Designing a minibinder for a bacterial GIY-YIG domain protein

This site on a bacterial GIY-YIG domain-containing protein poses a mixed chemical problem. Aromatic and aliphatic side chains lie among loops rich in charged groups, amides and exposed backbone. A binder has to cover the greasy parts without stranding polar groups that would otherwise bond to water.

The target sequence: MIKFTDFIKDFTEGKDLSRIKVKFHKNANFCSGEKDTTQYLFEDDESKESVWTILNSWRGNSKNKETSSLLDYCDYLITFCQYNLYGSDFYIFGGIYEIKKAFPEKYGKNGYDIKLLKDYKEYRKRLIVKFKTGRVFERWYLSLQDDDIEIFELFPDIASEKFNGYQNVSIVYKNLKIALNDPTWIGALKNVKAIYAITDISNGKLYIGSACGNTGLFGRWSDYINNLTGGNQEFEDIKKINGEDYIKKNFKYSILEIFDTKTKQEYILERENYWKNVFETKKFGMNKN

The starting binder, a helical protein of 93 residues: GLDEFDLSVVDVFRRMFKRVLPKNVPPEELAEELVEVMKEFDPDNPKKTEEKMKKVGKKFGVSPKDTKSIIFLVALFFTNFPDVLEELRRRHR

Predicted structure:
């Protein structure tokens, strides 16, 4: 077990620990539909107008509320938000903020003037911790026991966003590479056989293929991510002529039709031919046959 | 009337909604009406509150997709600042 308190000590050493808070943002608890605070972290552009910044910097009007503001007398805020793909006790790291104006006089603006620090910024959107919160979502750092927060996983690149259903899958190489390391995406793509399209976004040409193997669409798209061509001769030719970076920059992977894993290969191949005819990919696309 | 506390909550929603709504939707008036809805929030029947917020979104000509987004933002804020919601409700009584 790697303890978060050990992991972060290069930042905390030499600081007044009594002025550090840790906040665990929760997903919404009274609204139906998709509830994922990681969405607002992932789209954070670090401006004071981003939803993530607003959530970490709001302060109520002091005239109408006692000095119960959560960041008063706080120099630094270490931020996390719930990472639902792993469960309610898992959180993804949002970075460390310096709190500039702990007592702002002008409410209705940002509340607190906060700055995302470069310290540990490389771990934003990549570091997953396990922490069983009680009723209190925001803790003074000194209230934490050394084993309260466990380092669970560090992704090699930003953690993928939530899988939004098969009908919404249209994803460029870079994002697919990340998605194929996400357990929710892995599970979803293993559970289906599919007809898929690969679009060269530089010229609009399409390749139509099918995934019929034992690991479903996951296995087939893993081949494409791992060796760029998936053993596909048409893409081997493109790789020879244009290089690997061409495929990485220009290929987009989309689902056209899904099938349950019990669907016979003969039917799926018939559906593949149907889509080849719809888009005329033998004439105008990237299909040789 | 909205008092000064109410307006501080309205301001956070105005800022969030401005980010996610088309420019022709007035985010301040929308936020004010949603704060009024949340004053009557019933934790035992949150679906009733969600339906009221959908009606407000429709009143302002907000698409169903964008209405879902603003409802999530309202819910997200109060989930992470539950004392603010309780104070808002307390003041309404």
């Amino acid at each position: 077990m790697i303890k978060f308190t050990d992991f972060i000590k290069d930042f905390t050493e030499g600081k007044d620990l009594s002025r550090i808070k840790v906040k665990f943002h929760k997903n919404a608890n009274f609204c139906s539909g998709e509830k994922d605070t990681t969405q607002y972290l992932f789209e954070d552009d670090e401006s004071k107008e981003s939803v993530w910044t607003i959530l970490n910097s709001w302060r109520g009007n002091s005239k109408n509320k006692e000095t119960s503001s959560l960041l008063d007398y706080c120099d630094y805020l270490i931020t996390f938000c719930q990472y639902n793909l792993y469960g309610s006790d898992f959180y993804i790291f949002g970075g460390i903020y310096e709190i500039k104006k702990a007592f702002p006089e002008k409410y209705g603006k940002n509340g607190y003037d906060i700055k995302l620090l470069k310290d540990y910024k490389e771990y934003r959107k990549r570091l997953i911790v396990k922490f069983k919160t009680g009723r209190v979502f925001e803790r003074w750092y000194l209230s934490l026991q050394d084993d309260d927060i466990e380092i669970f996983e560090l992704f090699p690149d930003i953690a993928s966003e939530k899988f939004n259903g098969y009908q919404n899958v249209s994803i460029v190489y870079k994002n697919l590479k990340i998605a194929l390391n996400d357990p929710t995406w892995i599970g979803a793509l293993k559970n289906v056989k599919a007809i898929y399209a690969i679009t060269d976004i530089s010229n609009g040409k399409l390749y139509i293929g099918s995934a019929c193997g034992n690991t479903g669409l996951f296995g087939r798209w893993s081949d494409y991510i791992n060796n760029l061509t998936g053993g596909n001769q048409e893409f081997e030719d493109i790789k020879k002529i244009n290089g690997e970076d061409y495929i990485k920059k220009n290929f987009k992977y989309s689902i056209l039709e899904i099938f349950d894993t019990k669907t016979k290969q003969e039917y799926i191949l018939e559906r593949e031919n149907y889509w080849k005819n719809v888009f005329e990919t033998k004439k105008f696309g990237m299909n040789k046959n | 009337g909205l008092d000064e506390f109410d307006l501080s909550v309205v301001d956070v929603f105005r800022r969030m909604f401005k980010r996610v709504l088309p420019k022709n939707v007035p985010p301040e008036e929308l936020a004010e009406e949603l704060v009024e809805v949340m004053k009557e929030f019933d934790p035992d029947n949150p679906k009733k509150t969600e339906e009221k917020m959908k009606k407000v979104g429709k009143k302002f000509g907000v698409s169903p997709k964008d209405t879902k987004s603003i409802i999530f933002l309202v819910a997200l804020f109060f989930t992470n600042f539950p004392d603010v919601l309780e104070e808002l409700r307390r003041r309404h009584r």

Every structure and outcome here is a computed prediction, and none comes from an experiment. Each round edits the binder and compares the variant with the current lead, initially the starting design.

Round 1. What do Arg15Lys and Thr79Asp do? Result: a large predicted loss. Lys15 largely gives up arginine's packing against the target's Ile54. In the binder's fourth helix, Asp79 keeps threonine's hydrogen bond to the backbone of target Asn29 but loses the one to its side chain. Either edit could be responsible, and neither is kept.

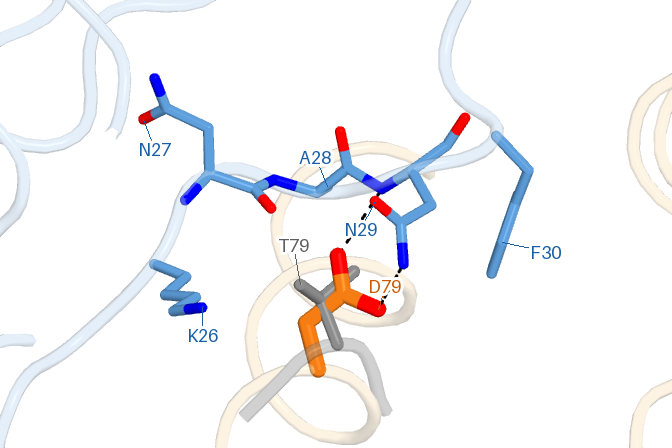
Thr79Asp beside target Ala28 and Asn29, with the old side chain gray, the new one orange and target residues blue. Dashes in these pictures mark polar contacts in a single prediction; a bond that most other predictions lack is treated as absent in the text.

Round 2. How do Ala75Ser and Phe81Tyr fare? Result: the variant is predicted to bind more tightly and becomes the current lead. Each edit adds a hydroxyl. Ser75 still touches the target's Phe30 and now hydrogen-bonds to its backbone. Tyr81, in a binder loop, stays against target Trp58 and bonds to the backbone of Leu55. Both plausibly help by satisfying backbone groups beside hydrophobic contacts.

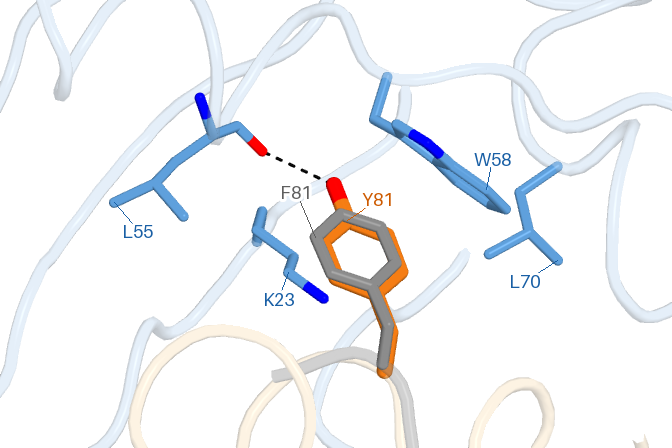
Phe81Tyr with target Lys23, Leu55 and Trp58.

Round 3. What follows from Ser69Asp and Ser75Ile? Result: predicted binding is weaker. Asp69 gains a salt bridge to the target's Lys35, but Ile75 trades serine's backbone bond for packing on target Ala28. Binder Met38 and Phe78 also lose touch with target Phe30, suggesting that extra bulk unsettles this loop. The current lead stands.

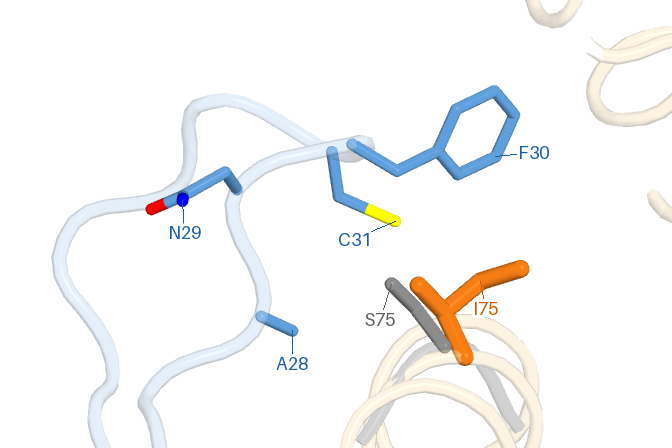
Ser75Ile near target Ala28, Phe30 and Cys31.

Round 4. What about Arg15Phe with Leu76Gln? Result: a large predicted loss, with no reliable bound arrangement. In the current lead, Arg15 hydrogen-bonds to target backbone, which phenylalanine's ring cannot do. Leu76 nestles among the target's Thr37, Tyr40 and Leu55, where a polar amide may be poorly suited. The two effects cannot be separated.

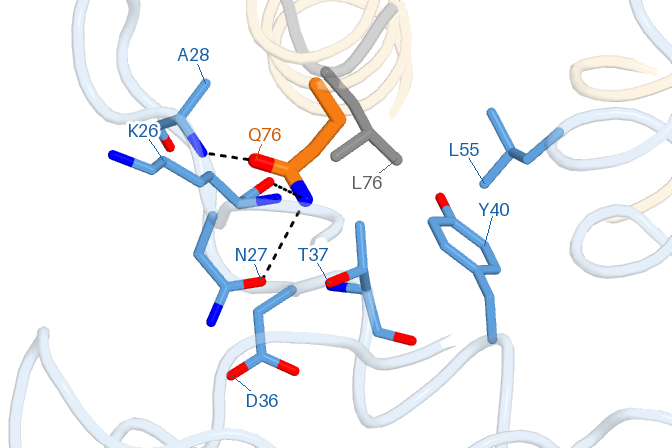
Leu76Gln with target Thr37, Tyr40 and Leu55.

Round 5. How does the binder respond to Leu73Phe and Ser75Met? Result: it is predicted to bind much more weakly. Phe73 reaches beyond the target's Tyr40 to Val51 and Leu55, but Met75 loses the backbone bond to target Phe30 and the contact with Cys31. Two larger side chains on the fourth helix may be more than this surface accommodates.

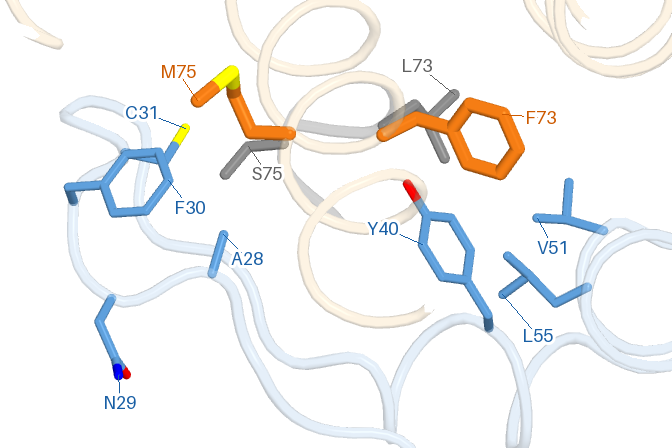
Ser75Met and Leu73Phe with target Phe30, Cys31, Tyr40, Val51 and Leu55.

Round 6. What comes of Met16Leu and Val84Thr? Result: a predicted gain, so both edits join the current lead. Leu16, in the first helix, covers the target's Val51 and Ile54 as methionine did. Thr84, in the fifth, keeps valine's shape and its packing on target Trp58 while adding a hydrogen bond to it. Binder Ser8 and Val9 also settle against that tryptophan, so the benefit may be spread around.

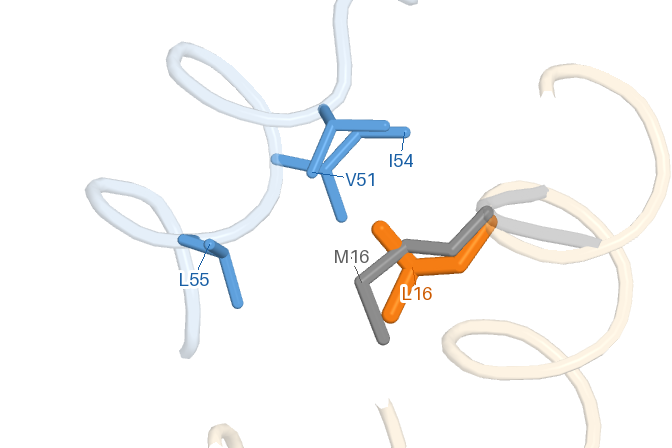
Met16Leu near target Val51, Ile54 and Leu55, with the old binder laid onto the new pose.

Round 7. Do Leu73Ile and Glu87Tyr change anything? Result: predicted binding is about the same. Ile73 rests on the target's Tyr40 just as leucine does, and Tyr87 packs against target Asn61, which glutamate only grazes. The added contact brings no evident net benefit, and the current lead stays.

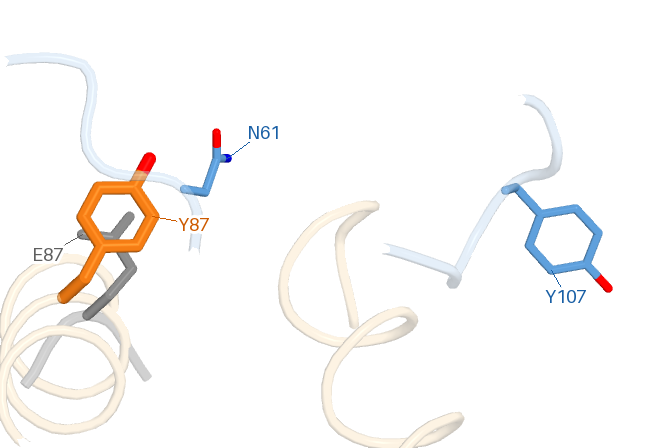
Glu87Tyr with target Asn61 and Tyr107.

Round 8. Where do Leu76Ile and Tyr81Ile take the design? Result: the pair is predicted to bind more weakly. Ile76 exchanges the target's Asn27 and Tyr40 for Ala28 and Leu55, so branching alone seems to shift its fit. Ile81 still touches target Trp58 but loses the bond to Leu55's backbone and the contact with Ser69. Both edits are dropped.

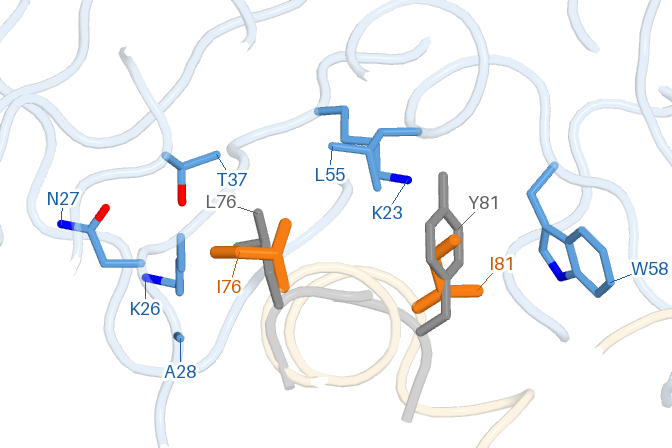
Leu76Ile and Tyr81Ile with target Asn27, Ala28, Thr37, Leu55 and Trp58.

Round 9. What is the effect of Glu50Leu and Asp83Phe? Result: essentially no predicted change. In the third helix, Leu50 replaces glutamate's hydrogen bonds to the target's Ser32 with packing on Cys31, while Phe83 finds no lasting partner. Those bonds appear replaceable, perhaps because water competes for them. Neither edit is carried forward.

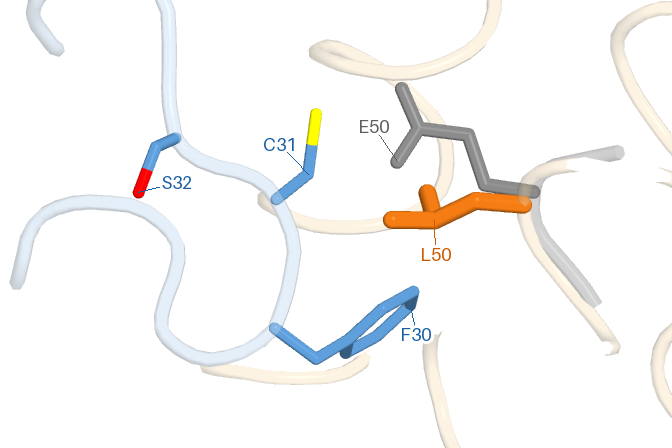
Glu50Leu beside target Phe30, Cys31 and Ser32.

Round 10. How do Pro27Thr and Phe72His perform? Result: tighter predicted binding makes this the current lead. Phe72 could only pack against its largely polar surroundings. His72 keeps a ring against the target's Lys35 and Tyr40, and adds hydrogen bonds to Gln39, Tyr40 and the backbone of Glu34. That is the likelier explanation, since binder position 27 has no stable target contact, though Thr27 could act through the fold.

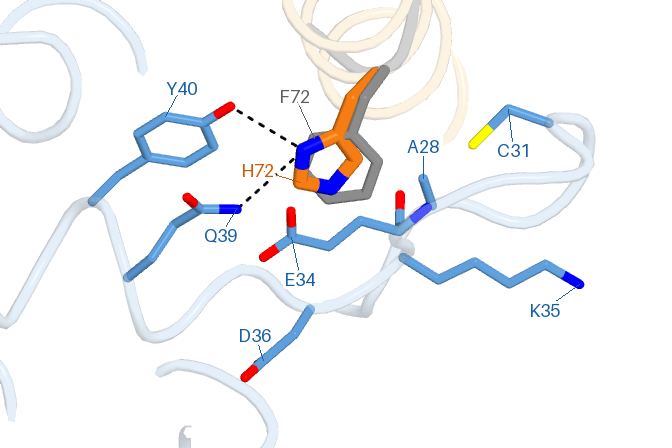
Phe72His among target Glu34, Lys35, Gln39 and Tyr40.

Round 11. What happens with Leu73Phe and Phe78Met? Result: a large predicted loss. The edited residues keep their target partners, Tyr40 and Phe30 respectively, while binder Arg19 loses its salt bridge to target Asp45. These contacts hardly explain so steep a drop. Phe73 now features in two large losses, which casts suspicion on it without isolating it.

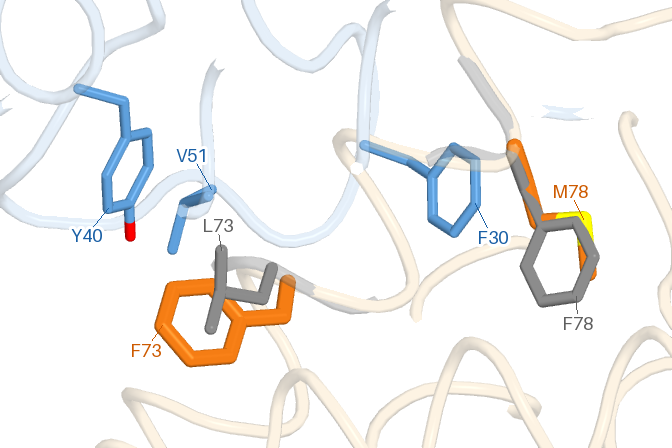
Leu73Phe and Phe78Met with target Phe30, Tyr40 and Val51.

Round 12. What do Phe77Asp and Arg91Gln bring? Result: predicted binding is far weaker, and no dependable pose emerges. Phe77 lies against the target's Trp58 in the current lead, whereas Arg91 has no consistent target contact. The probable cost is putting a charge, expensive to remove from water, where two aromatic rings met.

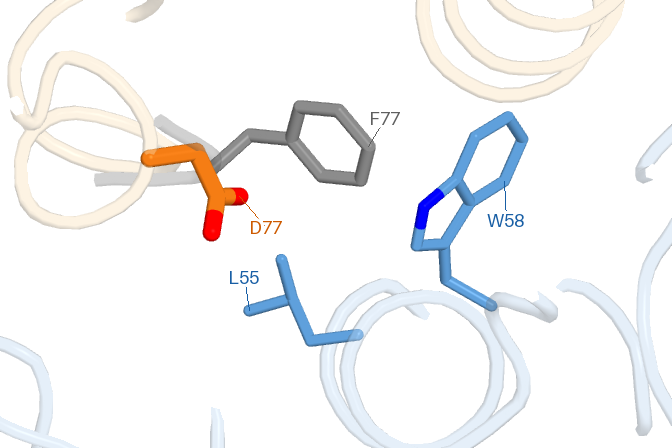
Phe77Asp near target Leu55 and Trp58, with the variant laid onto the earlier design's pose.

Round 13. How about Val74Ala with Tyr81Ile? Result: a predicted loss. Binder position 74 only brushes the target's Phe30 either way. Ile81 forfeits tyrosine's hydrogen bonds to target Lys23 and the Leu55 backbone, along with its Ser69 contact. Echoing round 8, this points toward position 81, although Ala74 might also loosen the binder's own packing.

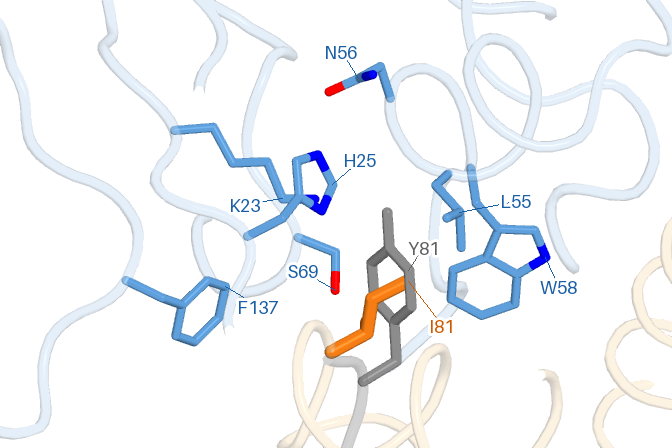
Tyr81Ile with target Lys23, Leu55, Trp58 and Ser69.

Round 14. What do Thr79Gln and Asn80His do together? Result: the variant is predicted to bind far more weakly. Gln79 adds bonds to the backbone of target Lys26 and Asn27 but stops packing on Ala28 and Asn29. His80 gives up asparagine's bond to the Lys26 backbone for one to target His25. Binder Ser75 also loses its backbone bond, so the larger residues may displace the target loop despite their new contacts.

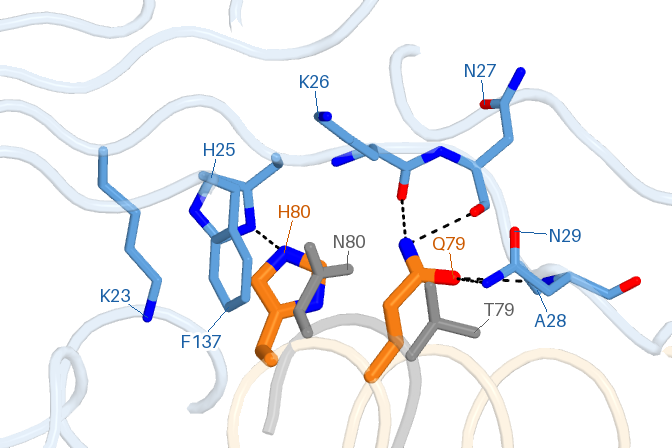
Thr79Gln and Asn80His along target His25, Lys26, Asn27, Ala28 and Asn29.

Round 15. What is the outcome of Tyr81Phe and Thr84Val? Result: weaker predicted binding, so the current lead is retained. Both positions return to their starting residues and still pack on the target's Trp58, but their hydrogen bonds to Lys23, Leu55 and Trp58 disappear. With shape nearly unchanged, this suggests the hydroxyls matter, though it does not show each one's share.

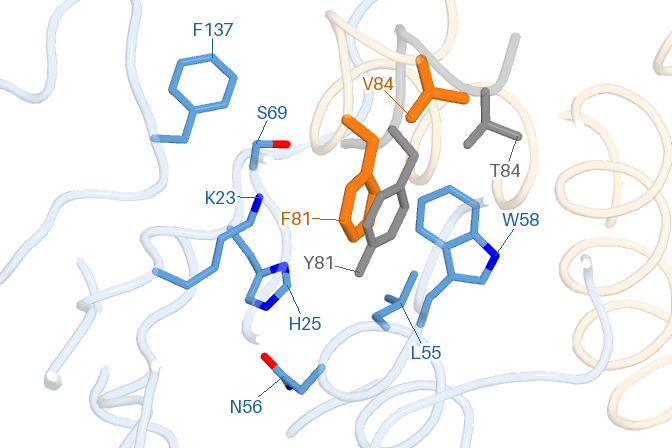
Tyr81Phe and Thr84Val with target Lys23, Leu55 and Trp58.

Round 16. How do Leu16Asp and Leu76Phe turn out? Result: a large predicted loss, leaving no trustworthy model of the complex. Asp16 brings a charge to where leucine covers the target's Val51 and Ile54. Phe76 may crowd the space that leucine fills between target Ala28, Thr37, Tyr40 and Leu55. Either could be enough.

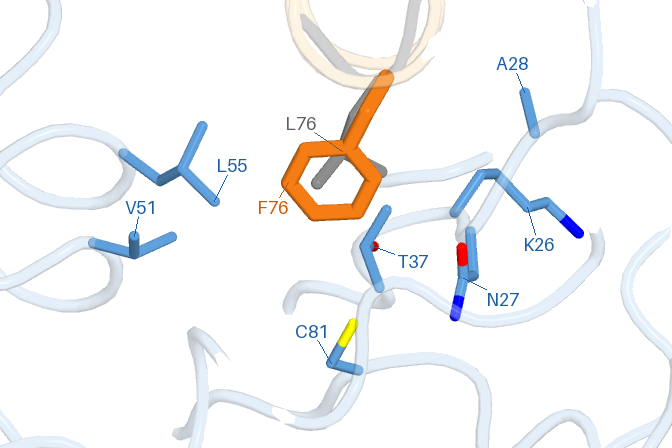
Leu76Phe with target Ala28, Thr37 and Leu55.

The best design overall comes from round 10 and carries Met16Leu, Pro27Thr, Phe72His, Ala75Ser, Phe81Tyr and Val84Thr. It is predicted to bind much more tightly than the start, with a confidently modelled interface.

The final sequence: GLDEFDLSVVDVFRRLFKRVLPKNVPTEELAEELVEVMKEFDPDNPKKTEEKMKKVGKKFGVSPKDTKSIIHLVSLFFTNYPDTLEELRRRHR

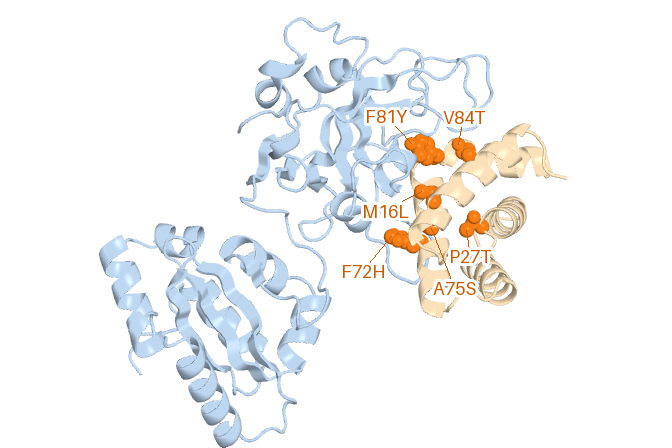
The final complex, with the target pale blue, the binder pale orange and side chains that differ from the start as orange spheres.

So what does this target want? The predictions favor close-fitting hydrophobic side chains with well-placed hydrogen bonders beside them, although paired edits leave individual contributions uncertain. The binder's fourth helix carries much of the interface, with leucine at 76, leucine or isoleucine at 73, and phenylalanines at 77 and 78 against target Trp58 and Phe30. On the first helix, Leu16 covers target Val51 and Ile54, flanked by Arg15 and Arg19, which pair with target Glu49 and Asp45.

Along the target's loops, the models favor compact polar residues at binder positions 75, 79 and 80 (serine, threonine and asparagine), plus histidine at 72. Around target Trp58, they prefer Tyr81 and Thr84, which both pack and hydrogen-bond. Binder positions 50, 83 and 87 look more forgiving.

The predictions argue against charged or polar replacements at 16, 76 and 77, extra bulk at 73, 75, 76, 79 and 80, and removing the hydroxyls at 81 and 84. New contacts tend not to improve predicted binding when they displace ones that already fit.